Researcher: The binder covers a surface of human ADP-ribose glycohydrolase OARD1 made of glycine-rich loops, a helix bearing nonpolar side chains and lysines, and the end of the chain.

The target sequence is: ASSLNEDPEGSRITYVKGDLFACPKTDSLAHCISEDCRMGAGIAVLFKKKFGGVQELLNQQKKSGEVAVLKRDGRYIYYLITKKRASHKPTYENLQKSLEAMKSHCLKNGVTDLSMPRIGCGLDRLQWENVSAMIEEVFEATDIKITVYTL

The starting design, a helical minibinder of 66 residues, is: QSPEELAELRAGLDELARLVRIQIREAGPNSGALERALRRFERAKAKSTTAKEMEYLLQRGSEEFN

Modelled complex:
């Protein structure tokens, strides 16, 4: 018999005001970087400082539209590759592809909770209303809880 | 927090500001909101002295600029 594995209530974005890195230590984390993995500006500096792994990420050879992953302390750190260089702008198409790749990895590896900043916004010209709708759509049929941190 | 740690954090703030200036140049006549946001960021950056303050600004700046 067909199962009802699709769960439209499995993905729900919760907003928390605060330091992203104060999220539960069991949550997996996500943010966007460029293909060169420089992480030289903004919040990516904190990801580099806290989790290291630059060479490990480079060895994965991920391109725009893909995701690079580190495993740290029993959870995953997702690096959505959305642009070629730090000064470039991501596209909605590449962000969606990266999100789909992340979702696939989460499902294969039992991730149930993700914390992230408002990815793709600000200078990158992606609008949060569009990005958040995309996140909702991509994760719609999953049980994955998503928390977005803002200061 | 070592001097090396503080230098790395400060370099991250400086690089974010550099990327914003590129965006301001590319935005042309529509750059006013970015210019005001950059001035606020630069003032906050200039006042920051601890790793904790700089980490806060790295997250806040990314929300505003990327």

How do they meet?

Modeller: These structures and outcomes all come from computation, with nothing measured in an assay. The binder's first helix reaches from target K49, past G40 and A41, to K89 and L123. Its third helix lies against target I43, L46 and the terminal L151.

Researcher: How does the mutant Q23R/R60A fare?

Modeller: Predicted binding is slightly stronger, so it becomes the template, the design on which further changes are made. In the first helix, Q23 hydrogen-bonds to target K89 and rests against L123. The longer arginine hydrogen-bonds to the target backbone at S87 and L123, which may outweigh placing a positive charge near K89. Binder position 60 only grazes target L151 either way. Neither change can take the credit alone.

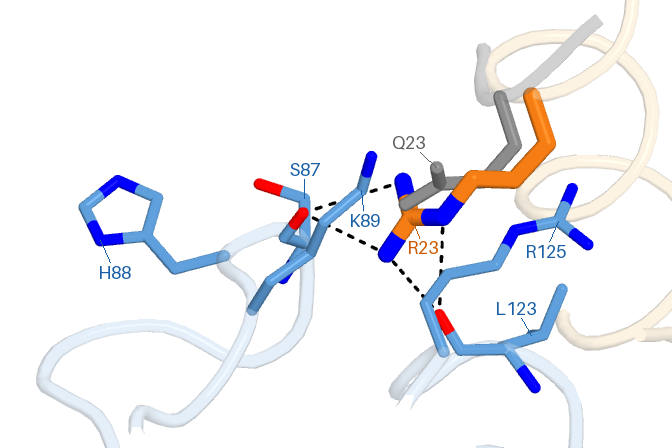
Q23R near target S87, K89 and L123, with the old side chain gray, the new one orange and target residues blue. Dashes in these pictures mark polar contacts in a single prediction; a bond that most other predictions lack is treated as absent in the text.

Researcher: What about R23V/Q59M?

Modeller: That mutant is predicted to bind worse, and the template stays. Valine still touches target L123 but cannot make arginine's hydrogen bonds. In the third helix, methionine trades Q59's hydrogen bonds to the backbone of target G18 and L20 for packing against D19, F21 and L46. Losing polar anchors on both helices may be the cost.

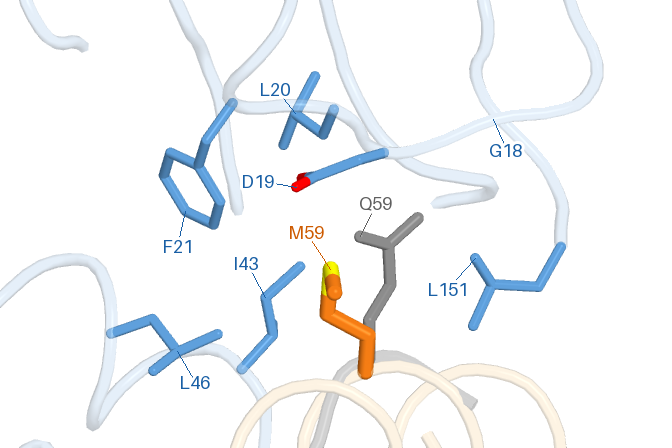
Q59M among target D19, F21, I43 and L46.

Researcher: And R23Q/Q59I?

Modeller: It is about level by the score and is not kept. Glutamine at 23 hydrogen-bonds to target R125 and the L123 backbone. Isoleucine gives up Q59's hydrogen bonds and nestles among target F21, I43, L46 and L151. Nonpolar packing can apparently stand in for polar bonds there, at least in this pairing.

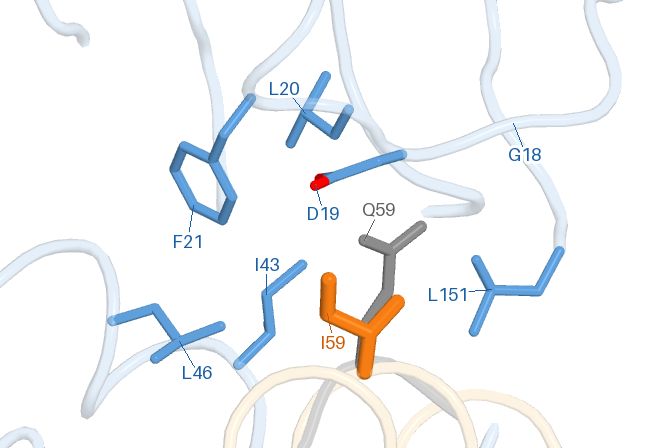
Q59I among target F21, I43, L46 and L151.

Researcher: What does E64A do in the third helix?

Modeller: It makes the design more likely to bind, by the model, and joins the template. Neither side chain has a lasting contact with the target. Elsewhere, binder Q59 gains a hydrogen bond to target D19 and loses one to G18, binder S62 loses its bond to target I43, and binder R23's charge no longer crowds target K89. These shifts do not clearly explain the gain.

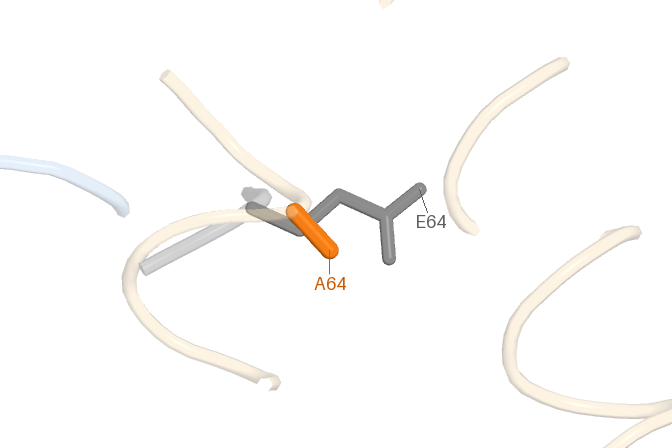
E64A, with no target residue close enough to be drawn.

Researcher: How about L16W, in the first helix?

Modeller: Predicted binding is essentially unchanged, so leucine stays. Tryptophan keeps leucine's contact with target L123 and also reaches G42. Meanwhile, binder F65 stops packing against target L123, and binder E55 loses its salt bridge to target K49. The bulky ring seems to redistribute contacts without a net benefit.

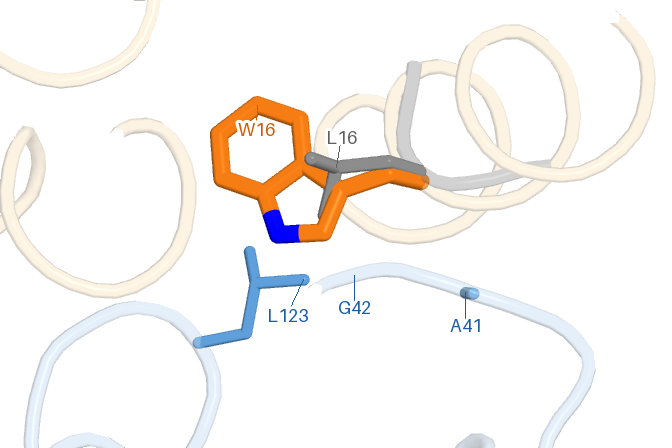
L16W beside target A41, G42 and L123.

Researcher: What happens with Y56H?

Modeller: The mutant is inferior by the score and is set aside. Both rings lie against target L151 from the third helix, but histidine is smaller and more polar, so it probably covers that leucine less well. A backbone hydrogen bond between binder L58 and target I43 also disappears.

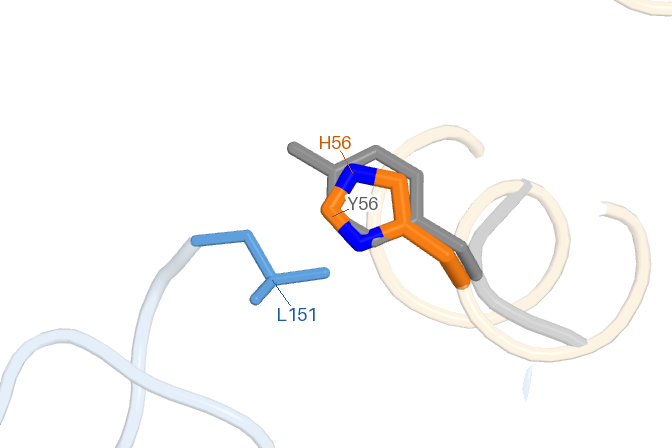
Y56H next to target L151.

Researcher: And A60F/E63Y, both in the third helix?

Modeller: The pair is predicted to bind about as well as the template, and neither is adopted. Where alanine only brushes target L151, phenylalanine presses against it and T150. Tyrosine replaces glutamate's contact with target T150 by packing against R118 and L151 and hydrogen-bonding to the R118 backbone. Losses along the first helix, including binder E26's salt bridge to target K89, may offset this.

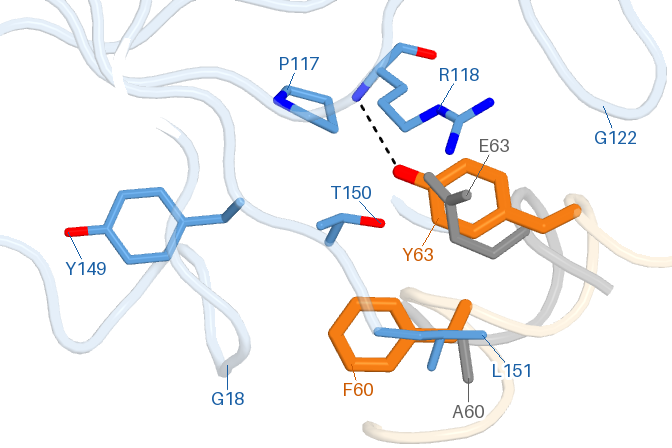
A60F/E63Y near target R118, T150 and L151.

Researcher: What comes of E15D?

Modeller: The design is about equally likely to bind, by the model, so E15 remains. The shorter acid still sits against target G40 and A41 and adds a salt bridge to R38. However, binder R18, nearby on the first helix, also comes close to that arginine, and their repulsion could cancel the attraction.

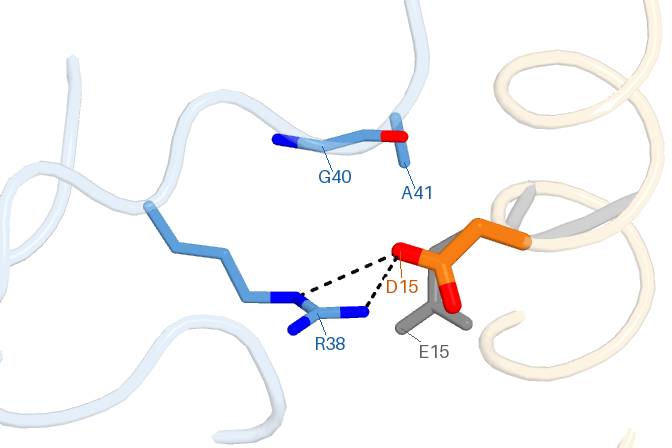
E15D beside target R38, G40 and A41.

Researcher: And the same substitution near the binder's N-terminus, E5D?

Modeller: Predicted binding holds roughly steady, and the template is unchanged. Aspartate keeps the salt bridge to target K49 but loses glutamate's packing against it. Binder E8 and L9 engage that lysine as binder E55 loses its bridge, so the lysine seems to accept different arrangements of acidic partners.

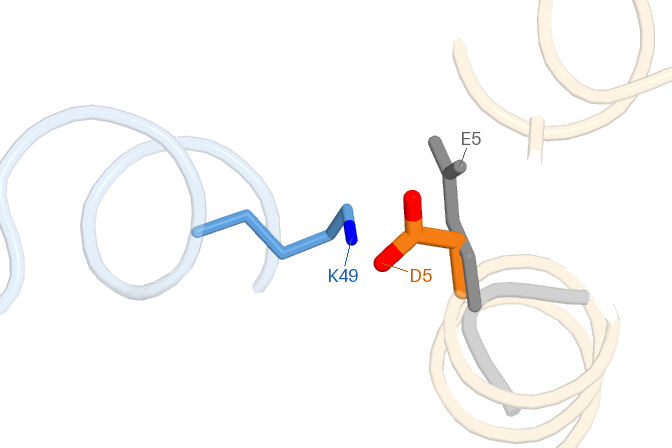
E5D next to target K49.

Researcher: Where does L16M/Q59Y land?

Modeller: It is probably inferior by the score, and is not carried forward. Methionine lies against target A41 and G42 instead of L123. Tyrosine keeps Q59's hydrogen bond to the target L20 backbone, swaps the one to D19 for one to G18, and packs more broadly. Yet binder E5 loses its salt bridge to target K49, and binder R23 its packing against target L123. Either change might be unsettling the wider fit.

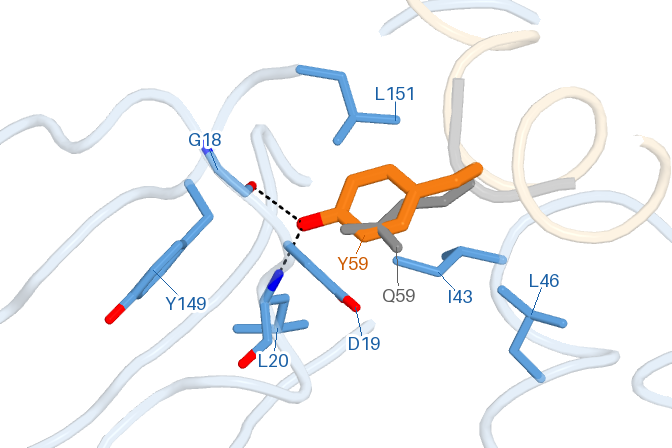
Q59Y among target G18, D19, L20, I43 and L46.

Researcher: What about reversing a charge with R23D?

Modeller: Predicted binding is slightly weaker, so arginine stays. Aspartate forms a salt bridge with target K89, but binder E26 loses its own to the same lysine. The short acid also cannot donate arginine's hydrogen bonds to the backbone of target S87, H88 and L123. Matching the nearby charge appears to be worth a little less than reaching those loops.

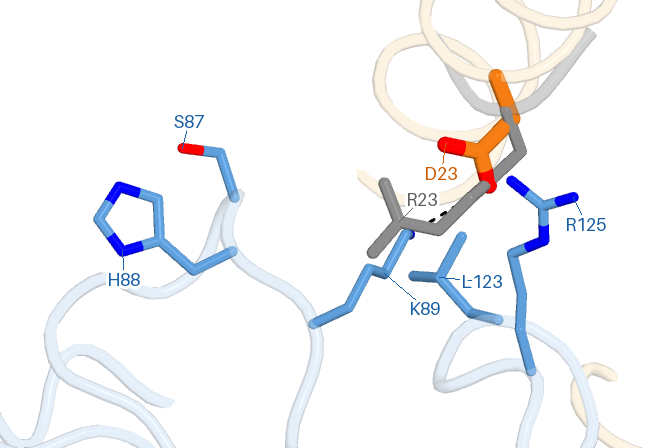
R23D near target S87, H88, K89 and L123.

Researcher: How does L16M/Y56R do?

Modeller: By the model, it is less likely to bind, and it is dropped. Methionine again shifts from target L123 to A41 and G42, while arginine scarcely reaches target L151, which tyrosine covers. Binder V20 and R23 also stop packing against target L123. The result fits the need for nonpolar cover suggested by Y56H, although methionine may share the blame.

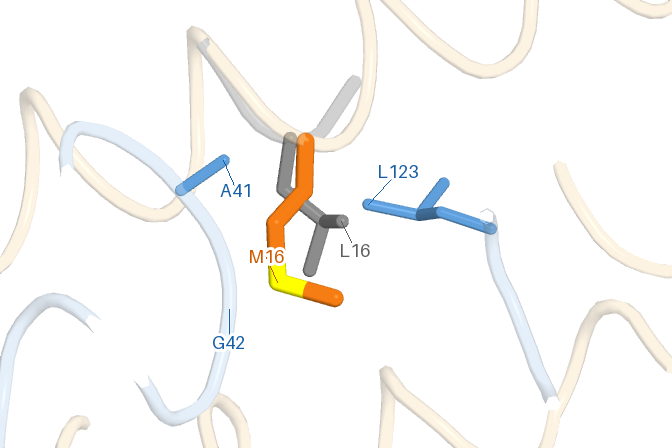
L16M beside target A41, G42 and L123.

Researcher: And I22Y/Y56V?

Modeller: This mutant is predicted to bind far worse, and the template stands. In the first helix, I22 has only a glancing contact with target S87, and tyrosine there finds no stable partner. Valine at 56 is nonpolar but seems too short to cover target L151, and binder E5 lets go of target K49. The size of the drop cannot be assigned to either change alone.

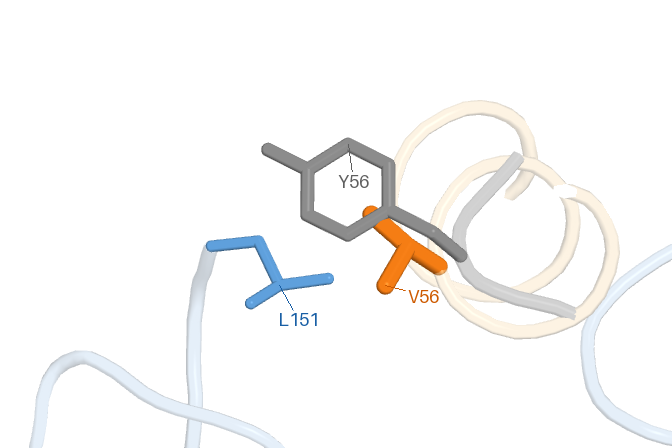
Y56V next to target L151.

Researcher: What does L16S/E26Y give?

Modeller: It roughly ties with the template by the score and is not taken up. Serine exchanges leucine's packing against target L123 for a hydrogen bond to the G42 backbone. Farther along the first helix, tyrosine forfeits E26's salt bridge to target K89 and makes no lasting contact. A gain and a loss may be cancelling.

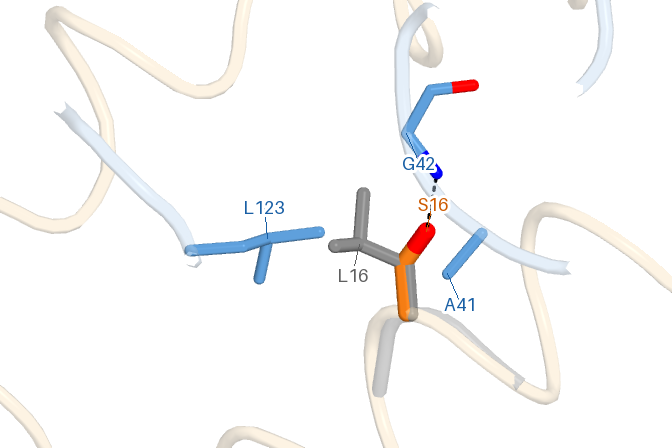
L16S beside target A41, G42 and L123.

Researcher: How about E5G?

Modeller: Predicted binding is weaker, so glutamate is retained. Glycine has no side chain to pair with target K49, and binder E55's bridge to that lysine goes too. Unlike in E5D, no other acid steps in, which suggests that the charge matters. Glycine may also loosen the helix.

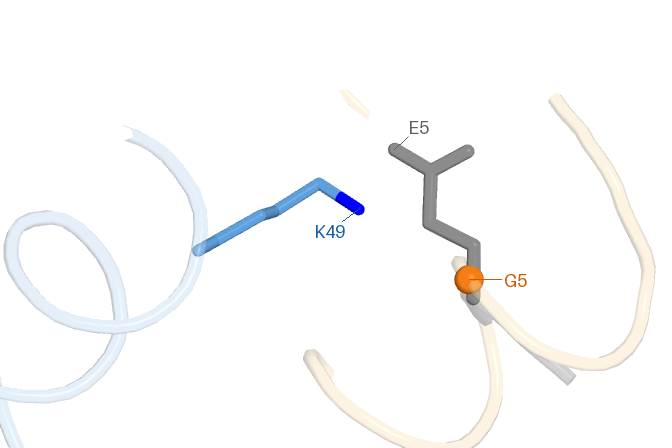
E5G next to target K49.

Researcher: And L16S by itself?

Modeller: It is predicted to bind better and becomes the template. Serine again hydrogen-bonds to target G42, plausibly because a small hydroxyl group suits the exposed backbone of a glycine-rich loop. Binder positions 16, 20 and 23 stop packing against target L123, while binder S62 and F65 settle against target C121 and G122, respectively. Comparison with L16S/E26Y implies that E26Y masks the benefit, perhaps through the lost salt bridge.

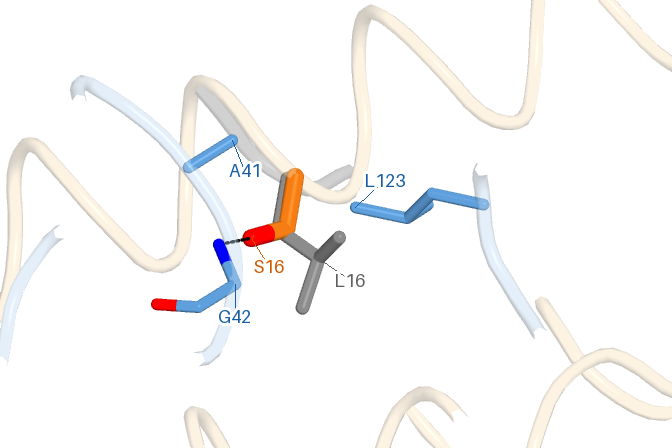
L16S with target A41, G42 and L123.

Researcher: Which design is best overall?

Modeller: The one carrying L16S/Q23R/R60A/E64A. Its predicted binding is far stronger than the starting design's, and its interface is modelled with confidence.

Its sequence is: QSPEELAELRAGLDESARLVRIRIREAGPNSGALERALRRFERAKAKSTTAKEMEYLLQAGSEAFN

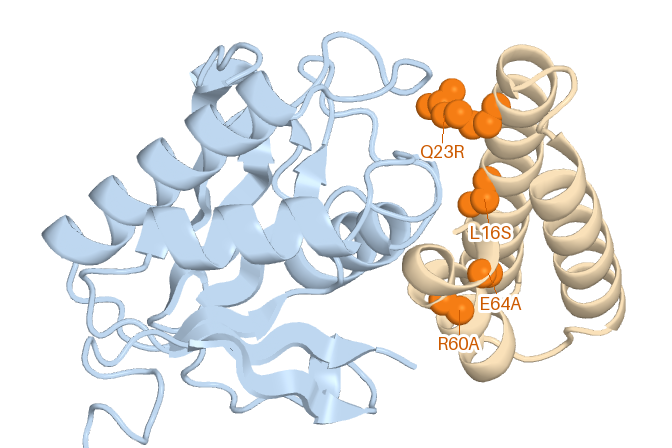
The whole final complex, with the target pale blue, the binder pale orange and the side chains of L16S/Q23R/R60A/E64A as orange spheres.

Researcher: So what does this target want from a binder?

Modeller: Along the first helix, the predictions favor acids at binder positions 5 and 26, facing target K49 and K89, and a small hydrogen-bonding serine at 16, facing target G42. Binder position 23 suits a long hydrogen-bond donor that reaches the loop backbones, such as arginine, though glutamine serves alongside Q59I.

On the third helix, they favor tyrosine's broad ring at 56 over target L151. Binder L58 and F65 supply packing against target L46 and L123, respectively, though neither is varied. Binder Q59 combines hydrogen bonds to target D19 and L20 with packing against I43, and alanine is preferred to glutamate at binder position 64, for reasons the contacts leave open.

The predictions argue against removing the acids that face the lysines, putting a short side chain at 23, or replacing Y56 with something smaller or charged. Extra aromatic bulk brings no predicted gain in these mutants, where new local contacts come with losses elsewhere.